# Design review: a helical minibinder against acyl-CoA thioesterase

This site on acyl-CoA thioesterase asked a binder to cover nonpolar side chains and exposed backbone together. Its strands offered valines, isoleucine and tyrosine, while the surrounding helices and loops mixed methionines with residues of both charges. Burying such a surface removes water from its polar groups, which then need other partners.

Target sequence: MSARELTLQFLAEPADVNFGGKVHGGMVMKWIDQAGYACAAGWCGGYAVTVYVGGIRFLRPIQIGQLVEVHAKVIHTGTTSMHLAVDVYSRHPTDPERRKTTHCIIIFVAMDEQGKPTPVPQWQPVSENDLQLQQYAKKLMALREELDKEMRQHM

Starting binder sequence: GENEALVEMMEIFEKNPDEDGLEEMEKLEEKYSPEEFKKAVKDFKEVHERFMEKIEKIFSDYGDDDPEEMSEEFNKIYIRAFYKFIEEVKKQ

The predicted pose of the binder on its target:
């Protein structure tokens, strides 16, 4: 069964932290890319490459020893692209409730063995929440297109 | 320049992944020699991974200090970093 979503779980380790004993943002991004890749590759059945990261919201810090959960799911598909919402949660292992720490949109493009983009299975929203997530992904793309145009004019 | 095909390929993947990348890649393949295009395809994954590592480092600098500001400014930071990185690739 092709999986729309995937979750990774692990403990935050001392090597993951910054000066204050909190997991630094770069490590969180690496986790997001790893979970996103696993989800995207599972969806398309092959290799995929990250082409954009956006819509990131850092909500709470992650401490050493907390159990981290990284949840990725497809929220929109283009012809060769997969847009994933990735939510990161953490909790102390003895705490029954997790808390969201980060939200991100990450885009992958499927590639064939020759390195060219290849079509992906199309995903359609089922719930009202899924429809809202798809609309958010589309709005984010429109925003990045406008920013790209502005940056080209000033290069 | 030496890396023009690679740069255009990176831009195709970056700007609008909802469009059919196959058509844009076919146009790129016609624009450059077979040797130039093959080189760009071969190099693309590695160069893009290097760009993502730069983005990772930027996040490390902005970490948890001001999560709301980072969230609001991320698209600008990402796009700026991308075009700065493109200029580096052009010089190689």
């Amino acid at each position: 069964m092709s999986a729309r979503e995937l979750t990774l779980q692990f403990l935050a380790e001392p090597a993951d932290v910054n000066f204050g004993g909190k997991v630094h943002g770069g490590m969180v991004m690496k986790w997001i890319d790893q979970a996103g890749y696993a989800c995207a590759a599972g969806w398309c059945g092959g290799y995929a490459v990250t082409v954009y990261v956006g819509g990131i919201r850092f909500l709470r810090p992650i401490q050493i020893g907390q159990l981290v959960e990284v949840h990725a799911k497809v929220i929109h598909t283009g012809t060769t692209s997969m847009h994933l919402a990735v939510d990161v949660y953490s909790r102390h292992p003895t705490d029954p409730e997790r808390r969201k720490t980060t939200h991100c949109i990450i885009i992958f493009v499927a590639m064939d063995e020759q390195g060219k983009p290849t079509p992906v299975p199309q995903w359609q929203p089922v719930s009202e929440n899924d429809l809202q997530l798809q609309q958010y992904a589309k709005k984010l793309m429109a925003l990045r297109e406008e920013l790209d145009k502005e940056m080209r004019q000033h290069m | 320049g030496e890396n023009e095909a690679l740069v255009e390929m990176m831009e195709i993947f970056e700007k609008n992944p909802d469009e059919d990348g196959l058509e844009e890649m076919e146009k790129l393949e016609e624009k450059y020699s077979p040797e130039e295009f093959k080189k760009a395809v071969k190099d693309f994954k590695e160069v893009h991974e290097r760009f993502m590592e730069k983005i990772e480092k930027i996040f490390s600098d902005y970490g948890d200090d001001d999560p709301e500001e980072m969230s609001e400014e991320f698209n600008k930071i990402y796009i700026r970093a991308f075009y700065k990185f493109i200029e580096e690739v052009k010089k190689q």

All structures and outcomes here came from comparing computed models, and none was measured. The binder had 92 residues and four helices, and each mutant was made from, and compared with, the best design so far.

## Pro67Glu

Binder Pro67, in helix 4, rested against target Phe58. With glutamate in its place, predicted binding held, and the swap was not kept. Glu67 lay against target Leu59 instead, while binder Tyr62 reached Phe58 and formed a backbone hydrogen bond with target Gly25. These contacts may have made up for the proline's.

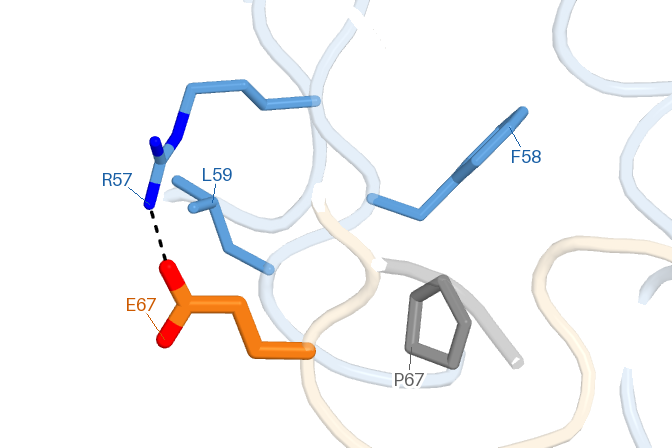
Pro67Glu, with the old binder laid onto the new pose, showing the old side chain in gray, the new one in orange and target Arg57, Phe58 and Leu59 in blue. Here and below, any dashes link polar atoms that lie close in one sampled model; only those that persist from model to model count as bonds in the text.

## Asp64Leu

Binder Asp64, in helix 3, only grazed target Lys22. In the Asp64Leu mutant, modelled recognition of the target was about equal to that of the starting design, which stayed. Leucine reached target Phe58 and Pro61, but binder Asn16 lost its hydrogen bond to target Glu145, so gains and losses may have cancelled.

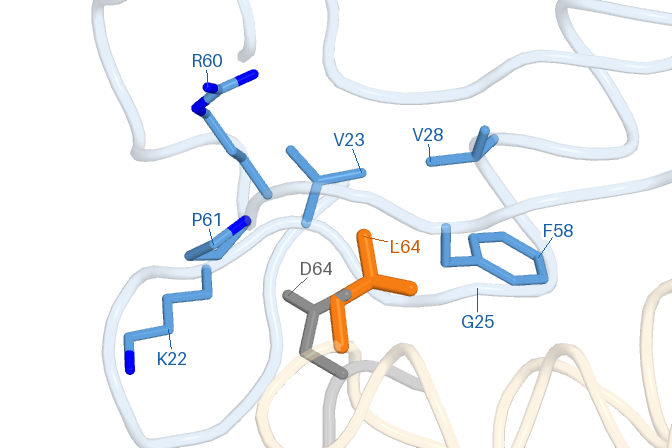
Asp64Leu among target residues including Lys22, Phe58 and Pro61.

## Arg80Gln

Binder Arg80, in helix 4, lay against target Met151. Per the model, Arg80Gln probably did not alter affinity, and it was set aside. Glutamine touched the same methionine, suggesting that this contact did not depend on a positive charge.

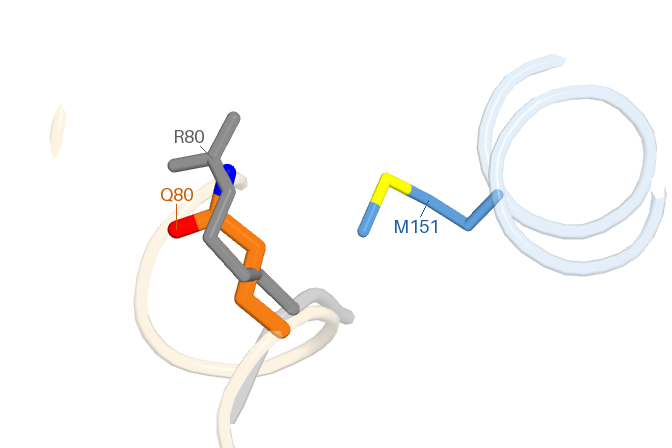
Arg80Gln beside target Met151.

## Lys76Glu

Binder Lys76, also in helix 4, leaned on target Leu147. When its charge was reversed, computed binding stayed about level, and lysine was retained. Glu76 found no lasting partner on the target, so the original contact probably contributed little.

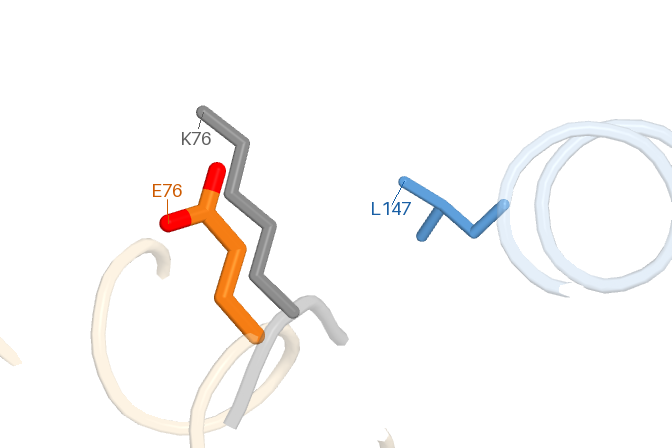
Lys76Glu with target Leu147.

## Asp64Val

This swap returned to binder Asp64 and its faint contact with target Lys22. In the valine mutant, predicted recognition was far poorer than in the best design so far, and the swap was rejected. The model could not place the binder with confidence, so no contacts could explain the drop. Since leucine had been tolerated, hydrophobicity alone was an unlikely cause. Valine branches next to the backbone and may have disturbed this end of helix 3.

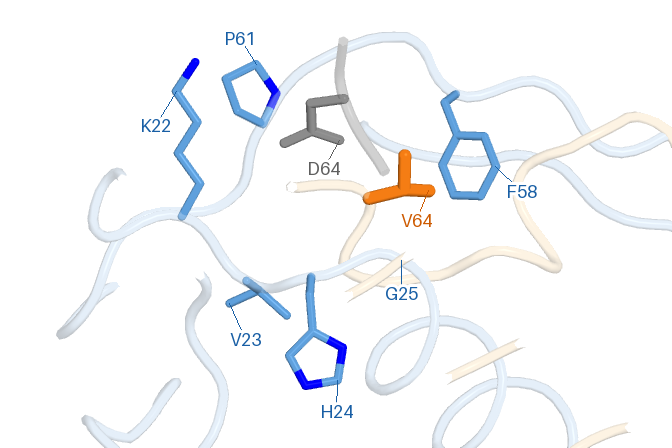
Asp64Val laid onto the earlier design's pose, near target Lys22, His24, Phe58 and Pro61.

## Lys15Glu

Binder Lys15, in helix 1, sat near another positive residue, target Arg152. The model suggested that Lys15Glu left affinity essentially unchanged, and it was not adopted. Glutamate formed a salt bridge with Arg152 but also lay close to target Asp148, apparently trading one repulsion for another on this surface of mixed charge.

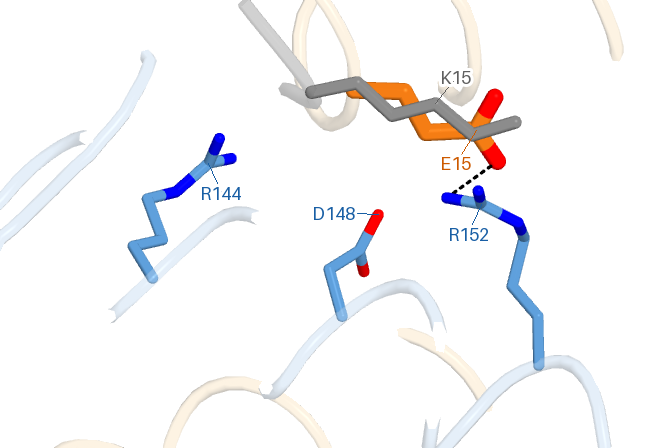
Lys15Glu with target Arg144, Asp148 and Arg152.

## Asp20Leu

Binder Asp20, in helix 2, just brushed target Thr79. With leucine there, predicted binding held steady, and the starting design remained the best so far. Leu20 made no consistent contact, so its nonpolar surface probably had nothing on the target to cover.

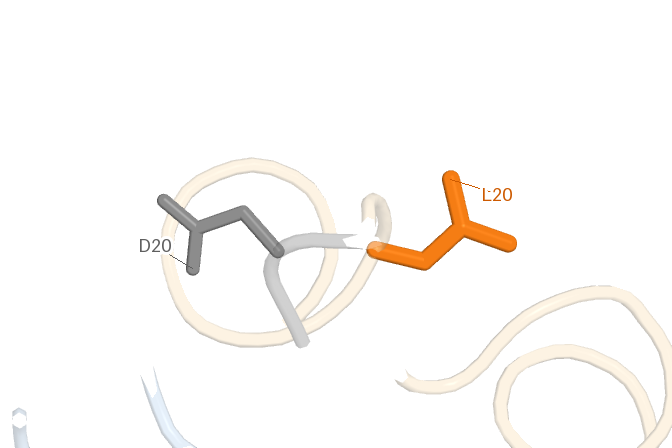
Asp20Leu, with the old binder laid onto the new pose and no target residue near enough to draw.

## His48Asn

Binder His48, in helix 3, lay against target Val49 and Thr50 and hydrogen-bonded to the Thr50 backbone. In the His48Asn mutant, modelled recognition improved, and it became the best design so far. Asn48 kept only the Val49 contact, while binder Ile79 gained one with target Asp148. The contacts did not readily explain the gain, though a smaller polar side chain may have fitted more easily against the strand.

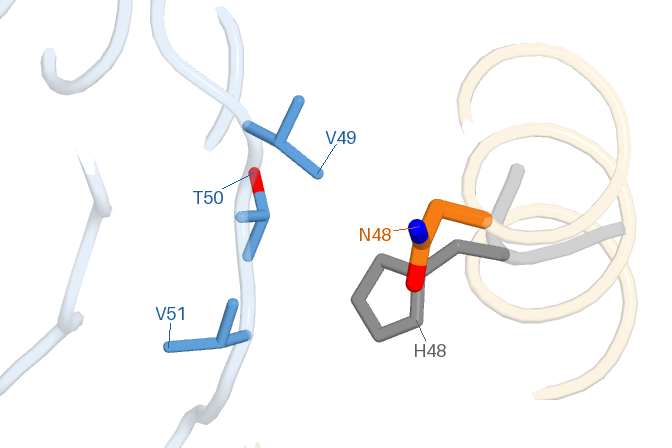
His48Asn beside target Val49, Thr50 and Val51.

## Phe13Leu

In the design now carrying Asn48, Phe13 of binder helix 1 covered target Val51, Val109 and Pro117. According to the model, Phe13Leu probably made little difference to affinity, and phenylalanine stayed. Leucine only skimmed that nonpolar patch. Either full coverage was dispensable, or a new hydrogen bond from the binder's Pro17 backbone to target Thr80 compensated.

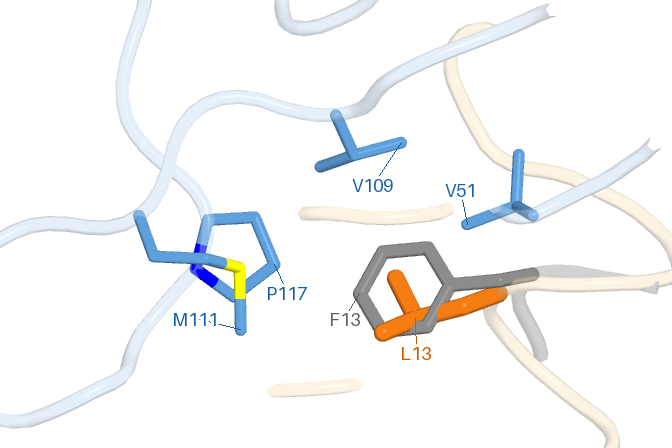
Phe13Leu with target Val51, Val109, Met111 and Pro117.

## Asn75His

Binder Asn75, in helix 4, hydrogen-bonded to target Tyr52 and touched target Leu147. After the swap to histidine, computed binding was much the same, and the mutant was not carried forward. Histidine reproduced both interactions, its ring nitrogens presumably standing in for the amide.

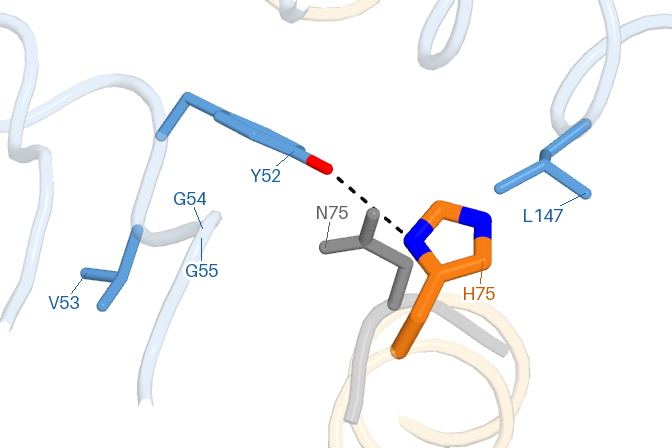
Asn75His near target Tyr52, Val53 and Leu147.

## Tyr78Glu

Binder Tyr78, in helix 4, lay across target Tyr52 and Val53. In the Tyr78Glu mutant, predicted recognition was poorer than in the best design so far, so tyrosine was kept. Glutamate scarcely reached Val53, and binder Leu22 lost contact with target Thr80 and Pro117. The likely cost was replacing a broad ring with a charge that is hard to bury against a largely nonpolar strand.

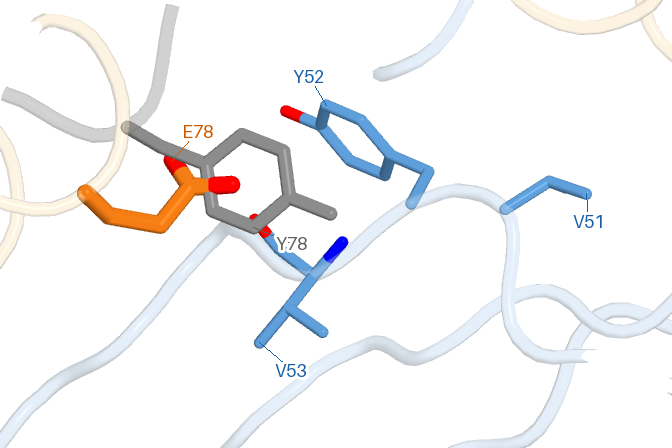
Tyr78Glu beside target Val51, Tyr52 and Val53.

## Asp64Ser

Binder Asp64 now lightly touched target Asn18 and Lys22. Per the model, Asp64Ser probably left affinity where it was, and the swap was dropped. Serine had no stable contact with the target, which suggested that the aspartate's charge had been doing little for this design.

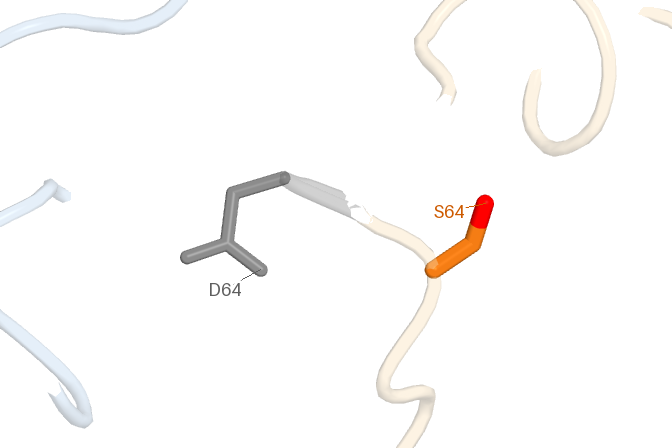
Asp64Ser, with the old binder laid onto the new pose and no target residue within drawing distance.

## Phe44Leu

Binder Phe44, in helix 3, pressed against target Met111. With leucine substituted, predicted binding worsened, and phenylalanine was retained. Leu44 made only glancing contact with the methionine. Aromatic rings pair well with methionine's polarizable sulfur, and the smaller side chain probably lacked both that interaction and the necessary reach.

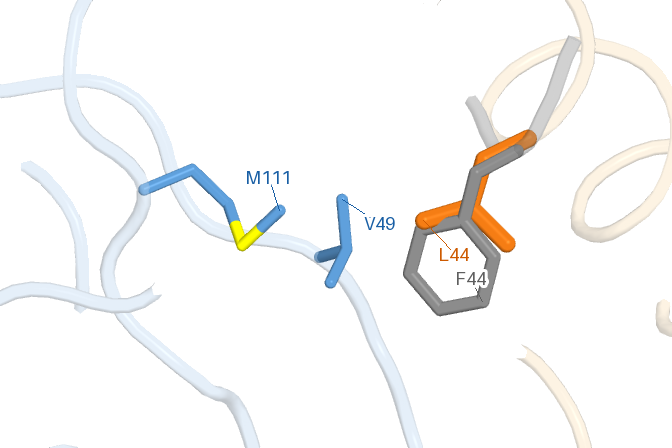
Phe44Leu with target Val49 and Met111.

## Arg80Phe

Binder Arg80 still rested on target Met151. In the Arg80Phe mutant, computed recognition roughly matched that of the best design so far, and arginine stayed. The ring also met Met151. As arginine, glutamine and phenylalanine all made this contact, it seemed fairly indifferent to side-chain chemistry.

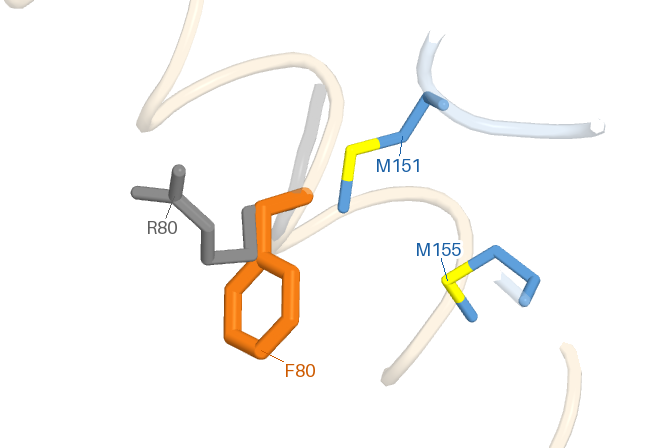
Arg80Phe beside target Met151 and Met155.

## Asp64Glu

This swap lengthened binder Asp64, which sat at the fringe of target Asn18 and Lys22. The model indicated no real change in affinity, and aspartate remained. Glutamate settled against target Lys22 and His24, while binder helix 4 lost contacts with target Leu147 and Asp148. As with leucine, extra contact here seemed to bring no net benefit.

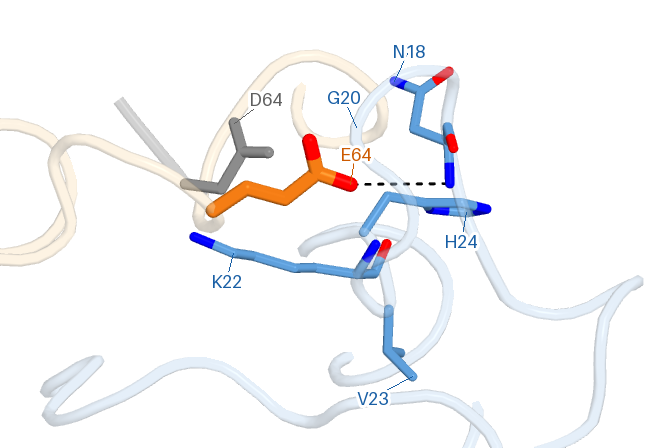
Asp64Glu near target Asn18, Lys22 and His24.

## Glu56Arg

Binder Glu56, in helix 3, lay against target Lys30. With arginine there, predicted binding improved, and the swap joined His48Asn in the best design so far. Arg56 spread over target Gly26, Met29 and Lys30, and binder Met52 gained contact with target Val51. Charge alone would have favored glutamate beside a lysine, so the benefit probably came from the longer side chain covering more of the target helix.

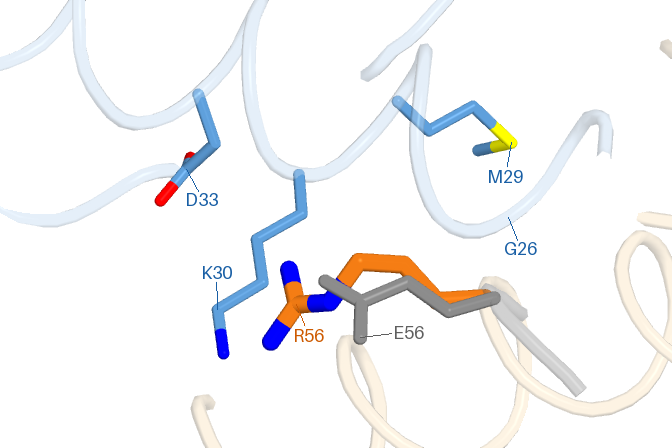
Glu56Arg with target Gly26, Met29, Lys30 and Asp33.

## Glu26Asp

Binder Glu26, in helix 2, had no persistent contact with the target. In the Glu26Asp mutant, modelled recognition was on a par with the best design so far, and the swap was not kept. Aspartate formed a salt bridge with target Lys116, but such pairs compete with water, and this one may have added little.

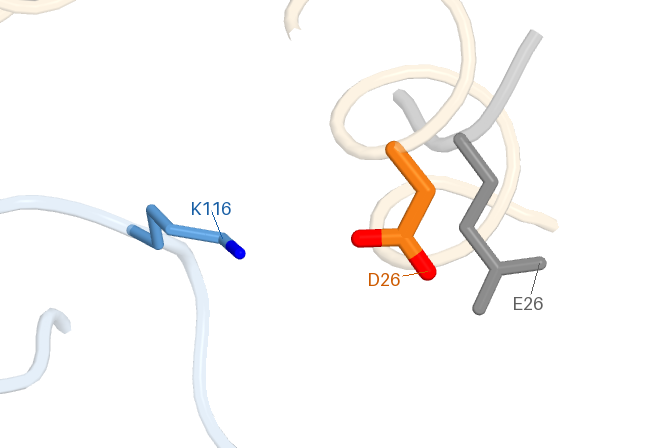
Glu26Asp beside target Lys116.

## Ser60Asp

Binder Ser60, in helix 3, touched target His24 and hydrogen-bonded to it. Per the model, Ser60Asp probably raised affinity, and it was kept. Asp60 stayed against His24, bonding to it through the binder backbone, and added a hydrogen bond to the backbone of target Gly26. That glycine lies at the start of a helix, where free backbone NH groups suit a carboxylate, which plausibly explained the gain.

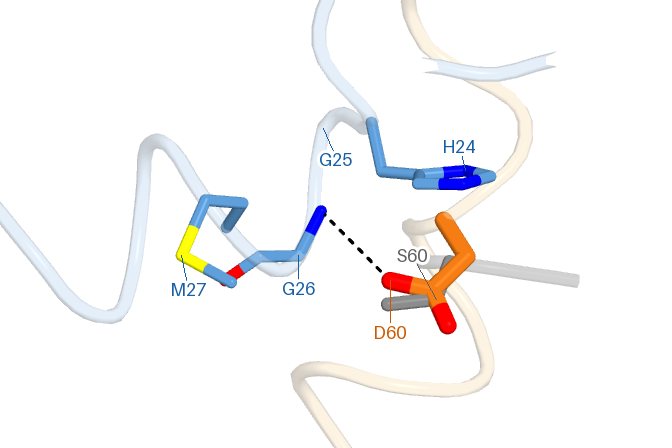
Ser60Asp with target His24, Gly25, Gly26 and Met27.

## His48Asn + Glu56Arg + Ser60Asp

The best design overall carried these three swaps, all in helix 3. Its predicted binding was far better than that of the starting design, and its interface was modelled with confidence.

Final binder sequence: GENEALVEMMEIFEKNPDEDGLEEMEKLEEKYSPEEFKKAVKDFKEVNERFMEKIRKIFDDYGDDDPEEMSEEFNKIYIRAFYKFIEEVKKQ

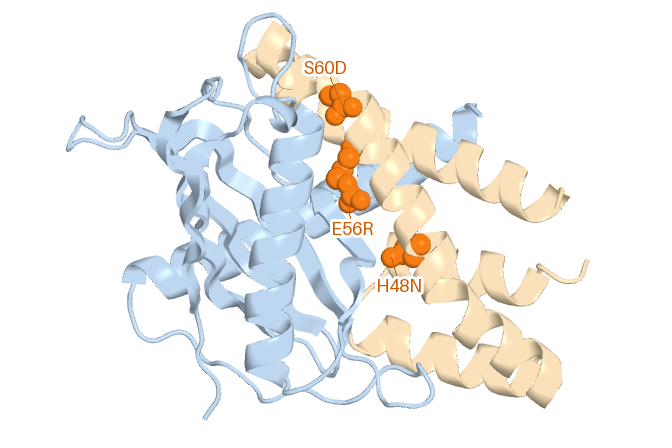
The whole final complex, with the target in pale blue, the binder in pale orange and the side chains from His48Asn + Glu56Arg + Ser60Asp as orange spheres.

## What this target wants from a binder

The predictions favored aromatic side chains at binder positions 44 and 78, against target Met111 and the strand around target Val53. Along helix 3, they preferred asparagine at 48, which in the final model bonded to the backbone of target Thr50. They also favored a long arginine at 56, across target Gly26, Met29 and Lys30, and aspartate at 60, at the start of that same target helix.

Other binder residues contributed contacts but were never varied, so their importance remained untested. These included Phe74 on target Met29, Val53 and Ile56, along with Ile79 and Tyr83 on the target helix bearing Asp148.

The swaps to avoid, by these predictions, were leucine at binder position 44, glutamate at 78 and especially valine at 64, a position that accepted leucine, serine and glutamate. Binder positions 13, 15, 20, 26, 67, 75, 76 and 80 tolerated the swaps tried without benefit, even when a new salt bridge formed. Overall, the models favored keeping the rings at 44 and 78 while fitting the polar side chains of helix 3 to the target's shape and exposed backbone.